Our target is a recombinase family protein from an unclassified Virgibacillus, and the binder is a nanobody; each chain is numbered straight through from its first residue.

Target sequence: MKCVAYVRTASKNNEVALTKQMEMIKEFISEKNWKLDSVYTDVESGVKVNENLHKMIEDAQKGKIDVIVAADTTRILRTKEMANVLGKLYELNKVHLITVDNRINTFLNDDITVLNVYAYLNECEAKVMSQRIKDGKRFKKQKS

Starting nanobody sequence: EVQLVESGGGLVQAGGSLRLSCVASGISLGSYSLAWYRQPPGNERDWVATIIGEITAYADSVKGRFTVSRDNAKNTLYLQMNSLEPEDTATYYCWDDGDDIWGQGTLVTVSS

Computed backbone of the complex, before any changes:
């Protein structure tokens, strides 16, 4: 069984966040007696911020991936687009998705509409955080 | 320089069909994820359809009516829109998330 990890960080120099995600994923995979075949990494603060996610999807379509493991849903289910794409990978190619936080496990629950639920929640949370950053900058400007 | 140019929009009656095209230059479509988005009047852009490799995915509101495809030899992304409804009225955009590049958009108006 070909098992891969997907990890994502806000910046390329955030070694702590990458290490934490990898430790969680490696421990989870070890408990299942699985072997980690490869790791796909994306960084938010650059160009082509989804390049490795797209390469992972293409590799999965070619039969190189049986299960994708991520630390939590916010790393991989960030948009309704990605939830629908990953759902299609499961339906057409039987590529499983698991998050270490146990919110997603397609081996246990084959109703992939749950992917869209988490993508919606993550999109909503991102919008709330963006508004708080804008409000915070406006209040800081008033104090300066 | 990367450019995306949409075309094929227009006025159509409800129940009708249109085919949108997005011609890319400066990139090879086989190497990038391209998507269709739409912006209804007075609203935010919303995802419509995506093609990555051979996977096609659609928003629930367009499933069964819209089909995304591409022709890598022509460097062109297509959106076939059937059974159009007034709620499909929007400016349609082609988007390359790799370079965060948008086309200028093509207007689709669906009259009842």
């Amino acid at each position: 069984m070909k098992c891969v990890a997907y990890v994502r960080t806000a910046s390329k120099n955030n070694e702590v966040a990458l290490t934490k995600q990898m430790e969680m994923i490696k421990e989870f995979i070890s408990e299942k007696n699985w072997k980690l075949d490869s790791v796909y990494t994306d960084v938010e603060s650059g160009v082509k911020v989804n390049e490795n996610l797209h390469k992972m999807i293409e590799d999965a379509q070619k039969g190189k991936i049986d299960v994708i493991v991520a630390a939590d849903t916010t790393r991989i289910l960030r948009t309704k687009e990605m939830a629908n794409v990953l759902g299609k990978l499961y339906e057409l190619n039987k590529v499983h998705l698991i998050t270490v936080d146990n919110r997603i496990n397609t081996f246990l629950n084959d109703d992939i509409t749950v992917l869209n639920v988490y993508a919606y929640l993550n999109e909503c949370e991102a919008k709330v955080m963006s508004q708080r950053i804008k409000d915070g900058k406006r209040f800081k400007k008033q104090k300066s | 320089e990367v450019q995306l140019v949409e075309s094929g929009g227009g006025l159509v009656q409800a129940g009708g069909s249109l085919r949108l095209s997005c011609v890319a230059s400066g990139i090879s479509l086989g190497s990038y994820s391209l998507a269709w988005y739409r912006q209804p009047p007075g609203n935010e852009r919303d995802w419509v359809a995506t093609i990555i490799g051979e996977i096609t995915a659609y928003a629930d509101s367009v499933k069964g009516r819209f089909t995304v495809s591409r022709d890598n030899a022509k460097n062109t992304l297509y959106l076939q829109m059937n059974s159009l409804e007034p709620e499909d009225t929007a400016t349609y955009y082609c988007w390359d998330d790799g370079d965060d590049i948008w086309g200028q958009g093509t207007l689709v108006t669906v009259s009842s």

Everything that follows, the structures and the rankings alike, is computed: a model predicts each complex and scores its interface, and nothing has been measured in a lab.

We begin with two mutations in CDR2 of the nanobody: I to W at position 52, and G to K at position 53. In the parent sequence, I52 packs against H54, I57 and V85 of the target, and its backbone hydrogen-bonds to target Q61. Next door, G53 only grazes target E58 and Q61. The double variant is a far poorer predicted binder, so the parent sequence stays. The model no longer settles on a pose it trusts, which leaves no new contacts to read. Tryptophan is much larger than isoleucine, and it may simply not fit where I52 was packed, but the lysine arrived with it, so the blame can't be assigned.

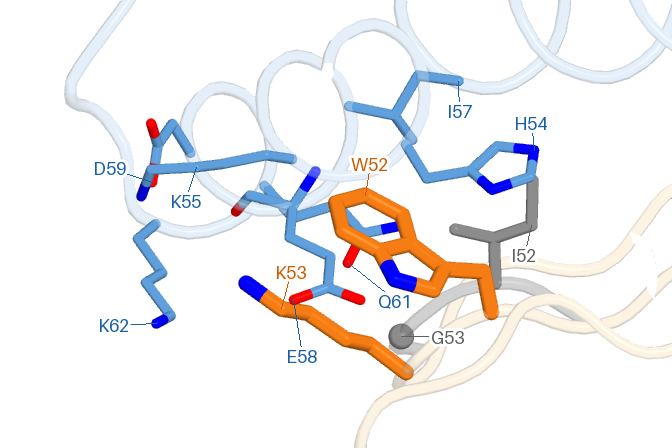
I to W at position 52 and G to K at position 53, with the old side chains gray, the new ones orange and target residues including H54, I57 and Q61 blue; the variant is laid onto the earlier design's pose. Throughout, dashed lines are the polar contacts of just the one model drawn; the text counts only contacts that most of the models share.

Next, another pair: S to T at position 33 in CDR1, and E to H at position 54 in CDR2. S33 packs on target H54, while E54 offers a backbone hydrogen bond to target Q61. Again this is a far poorer predicted binder, and the parent sequence is unchanged. The model has no pose it can stand behind. Threonine adds only a little bulk to serine, whereas histidine replaces a negatively charged side chain with a ring. Either change might be the harmful one, and this variant can't tell us which.

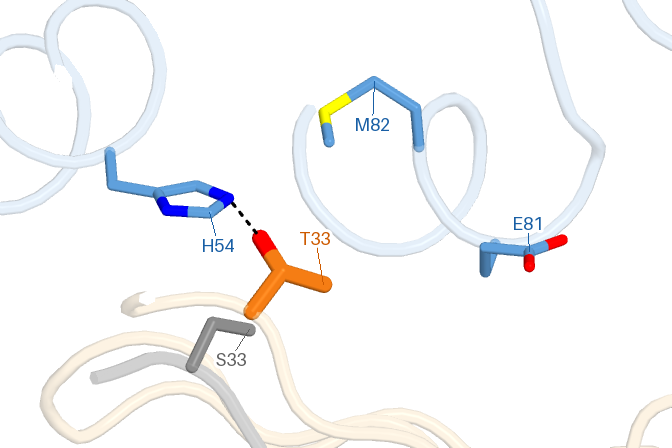
S to T at position 33, shown with target residues H54, E81 and M82.

Now a single mutation, T to E at position 56, still in CDR2. T56 sits at the edge of the interface and does little more than brush target K88. This variant is a better predicted binder, and it becomes the new parent sequence. Look for a new contact, though, and you won't find one: E56 also just brushes K88. Glutamate does bring a negative charge near a positively charged lysine, so a mild attraction at a distance is a plausible reason, though no salt bridge appears in the model.

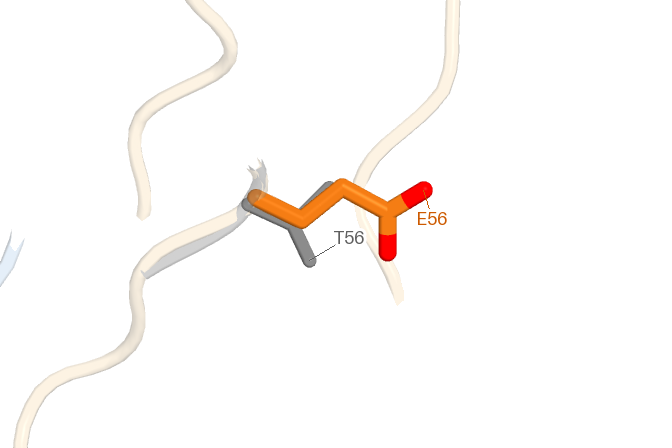
T to E at position 56, where no target residue is close enough to be drawn.

With E56 in place, we return to position 54 and go from E to I. The parent's E54 touches target Q61 through its backbone, and its side chain has no listed partner. The result is a poorer predicted binder, so we keep E54. Here is the puzzle: I54 still makes the backbone hydrogen bond to Q61, and nanobody G98 even gains one with the backbone of target V49. The contacts don't account for the drop. What has certainly gone is a negative charge, and on a surface with several lysines that may matter.

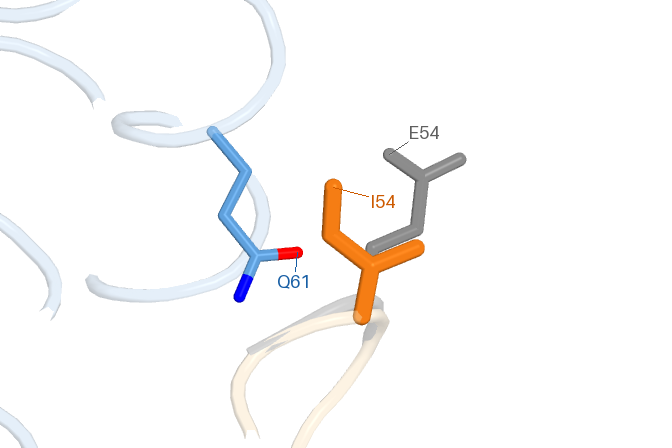
E to I at position 54, shown with target residue Q61.

The following variant carries two mutations, I to L at position 55 in CDR2 and D to N at position 97 in CDR3. I55 packs on target Q61, V85, K88 and L89. D97 packs on target N50 and H54, and hydrogen-bonds to H54. Together they make a better predicted binder, and both are carried forward. L55 keeps all four packing partners and adds a backbone hydrogen bond to Q61. N97 still packs on N50 and H54, but its hydrogen bond now goes to N50. Leucine is as greasy as isoleucine, and asparagine stays polar without the charge, so both swaps preserve the local character. How the gain divides between them is unknown.

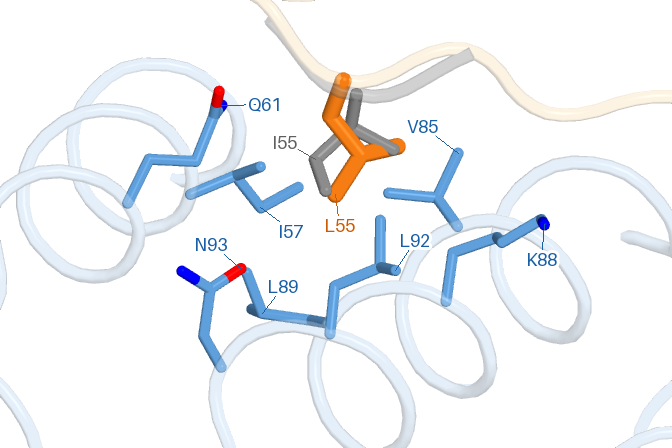
I to L at position 55, shown with target residues including Q61, V85, K88 and L89.

Staying in CDR3, we take G to N at position 98. G98 has no side chain to offer, but its backbone hydrogen-bonds with the backbone of target K48. This variant is about as good a predicted binder as its parent, so the parent sequence stands. N98 keeps the same backbone bond and adds no side-chain contact, which fits a result that hardly moves.

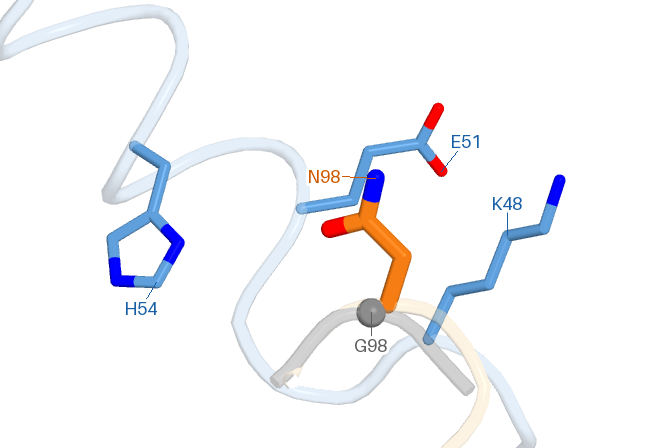
G to N at position 98, shown with target residues K48, E51 and H54.

At position 58, at the end of CDR2, the mutation is Y to V. For all its size, Y58 only skims target N84. Predicted binding is essentially level with the parent, and Y58 is retained. V58 skims N84 in the same way. A large aromatic side chain that buries little against the target probably has little to lose when it is trimmed.

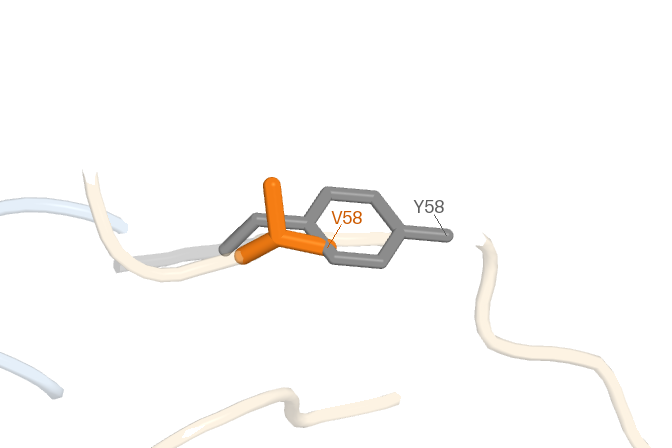
Y to V at position 58, where no target residue is close enough to be drawn.

Two glycines change together in the next variant: G to T at position 53 and G to Q at position 98. G53 lightly touches target E58 and Q61, and G98 holds its backbone bond to target K48. The pair is a poorer predicted binder, and the parent sequence remains. There are gains, since T53 hydrogen-bonds to Q61 and Q98 packs on H54. But the backbone bonds to Q61 from nanobody E54 and L55 disappear, and so does the one from position 98 to K48. One likely reading is that the new side chains cost more in backbone contacts than they return, though the two aren't separated here.

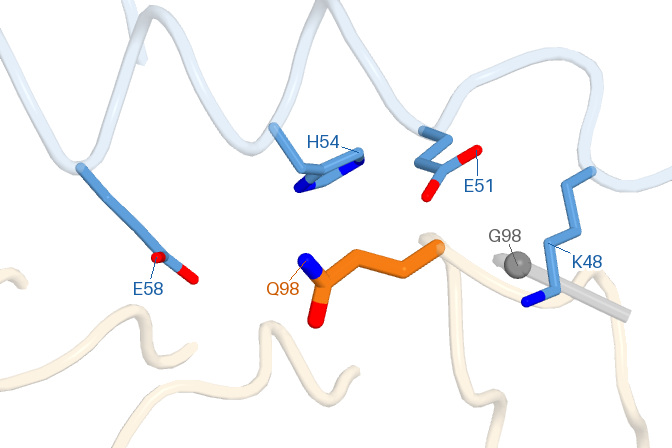
G to Q at position 98, shown with target residues K48, E51, H54 and E58.

Back at position 55, we try L to E. L55 packs on target Q61, V85, K88 and L89, and its backbone bonds to Q61. This single mutation gives a far poorer predicted binder, and L55 stays. No trustworthy pose comes out of the model. Target K88 might have welcomed a glutamate, but V85 and L89 are greasy, and burying a charge against them is costly, which is probably what decides it.

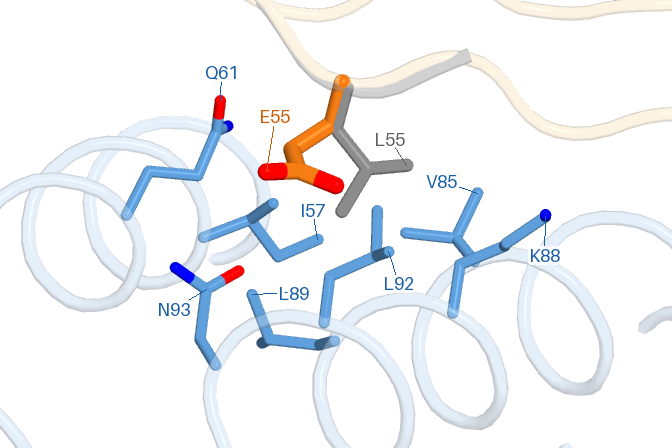
L to E at position 55, laid onto the earlier design's pose, with target residues including V85, K88 and L89.

In CDR1, consider S to R at position 31. S31 just reaches target E58. On paper, a positive arginine near a negative glutamate sounds attractive. In the prediction, the variant is on a par with the parent, which we therefore keep. R31 holds no steady contact with the target at all, so opposite charges in the same neighborhood haven't produced a pairing. Perhaps a long, flexible side chain gains too little by being pinned down here.

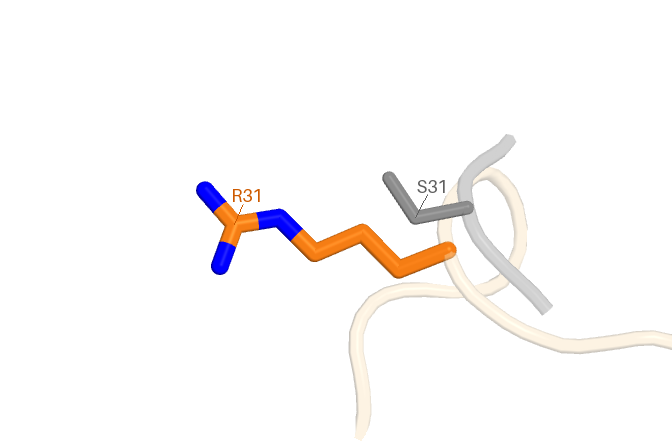
S to R at position 31, where no target residue is close enough to be drawn.

Then D to N at position 99, in CDR3. D99 makes only light contact with target V47 and K48. As a predicted binder, this variant is neither better nor poorer to any meaningful degree, and D99 remains. N99 meets the same two residues just as lightly. Removing the negative charge beside K48 changes little, which suggests that D99 wasn't drawing much from that lysine.

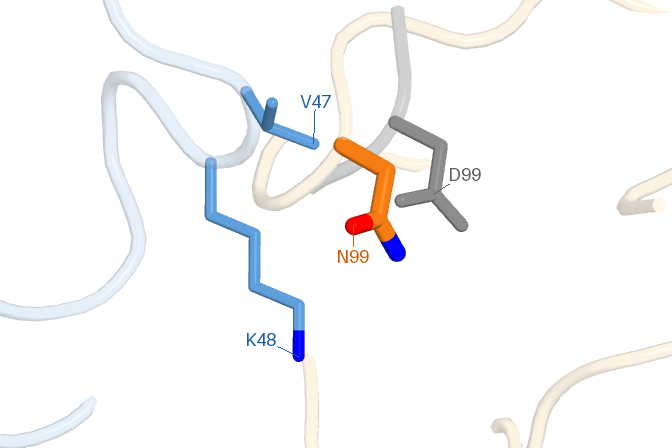
D to N at position 99, shown with target residues V47 and K48.

Position 98 comes up once more, this time as G to T. The parent's G98 still has its backbone bond to target K48. T98 trades that bond for side-chain contacts, yet the variant is only an equal of its parent as a predicted binder, and G98 is kept. The new threonine packs on K48 and E51 and hydrogen-bonds to H54. That looks like a richer set of contacts, and they don't explain why the ranking stays flat; the lost backbone bond may offset them.

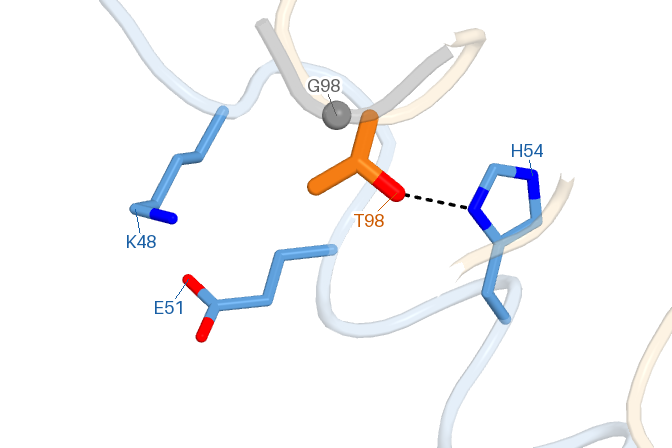
G to T at position 98, shown with target residues K48, E51 and H54.

Two places further along CDR3, the mutation is D to A at position 100. D100 has no steady contact with the target. The variant is a better predicted binder, and A100 joins the parent sequence. A100 now brushes target V47, and nanobody N97 gains a hydrogen bond to the backbone of V49, while G98 loses its bond to K48. Alanine is small and uncharged, so it probably sits more easily near a greasy valine than an aspartate with no partner does.

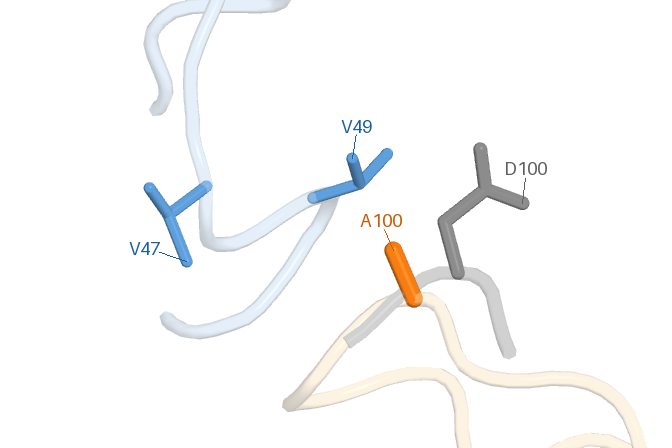
D to A at position 100, shown with target residues V47 and V49.

Now a pair in CDR2, T to N at position 50 and A to W at position 57. T50 hydrogen-bonds to target E81 and packs on it; A57 packs on target N84 and V85. The outcome is a far poorer predicted binder, so the parent sequence holds. The model can't commit to a pose. Tryptophan is far bulkier than alanine and may not fit in a spot that was already packed, but T50 changed too, and nothing here isolates either one.

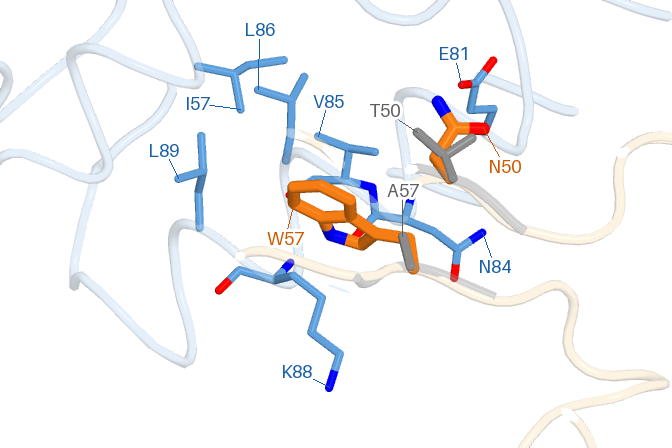
A to W at position 57 and T to N at position 50, laid onto the earlier design's pose, with target residues including E81, N84 and V85.

Finally, Y to H at position 32 in CDR1. In the starting design Y32 packs on target K48, but in the current parent it has no steady contact. The variant is a match for its parent as a predicted binder, and Y32 is kept. H32 finds no steady contact either, so swapping one ring for another out here has little to act on.

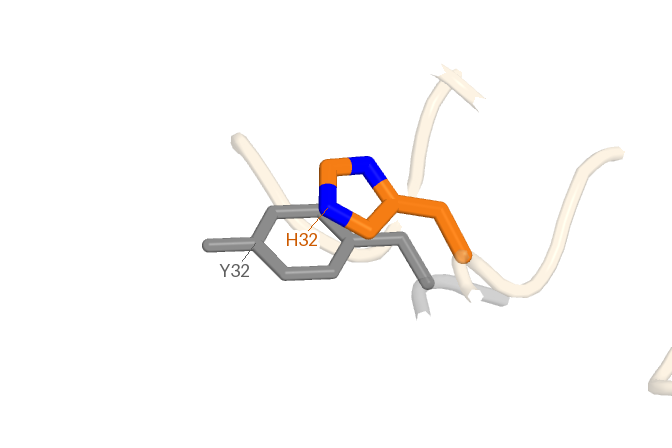
Y to H at position 32, where no target residue is close enough to be drawn.

The best design overall is therefore the parent carrying T56E, I55L, D97N and D100A, and it is a far better predicted binder than the starting nanobody.

Final nanobody sequence: EVQLVESGGGLVQAGGSLRLSCVASGISLGSYSLAWYRQPPGNERDWVATIIGELEAYADSVKGRFTVSRDNAKNTLYLQMNSLEPEDTATYYCWDNGDAIWGQGTLVTVSS

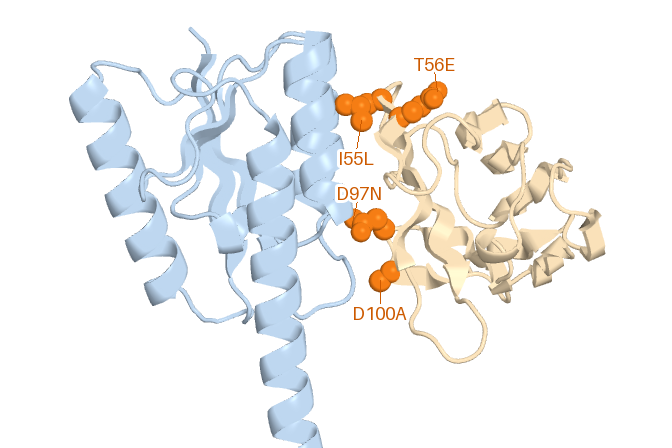
The whole final complex, with the target pale blue, the nanobody pale orange and the side chains that differ from the start as orange spheres.

So what does this target want, as far as the predictions go? The core is CDR2. Position 55 favors a greasy side chain against target V85 and L89: isoleucine and leucine both serve, and glutamate does not. I52 packs beside it on H54, I57 and V85, while the small A57 sits on N84 and V85. Bulky tryptophan at 52 or 57 came with a collapse each time, though always alongside a second mutation, so treat that as a caution.

Around this core, polarity and charge matter. T50 bonds to target E81, and D46 forms a salt bridge with K80. Glutamate is favored at 56, near K88, and at 54 it is preferred to isoleucine. Glycine at 53 looks safest, since both replacements did worse, but neither was tested alone.

In CDR3, N97 reaches H54 and the backbone of V49, and a small, uncharged residue is favored at 100. Position 98 tolerates asparagine or threonine without gain. At the rim, positions 31, 32, 58 and 99 barely respond to the changes tried, so the predictions favor spending effort elsewhere: keep the CDR2 core greasy and well fitted, place negative charge near the lysines at its edge, and avoid burying charge or forcing in bulk.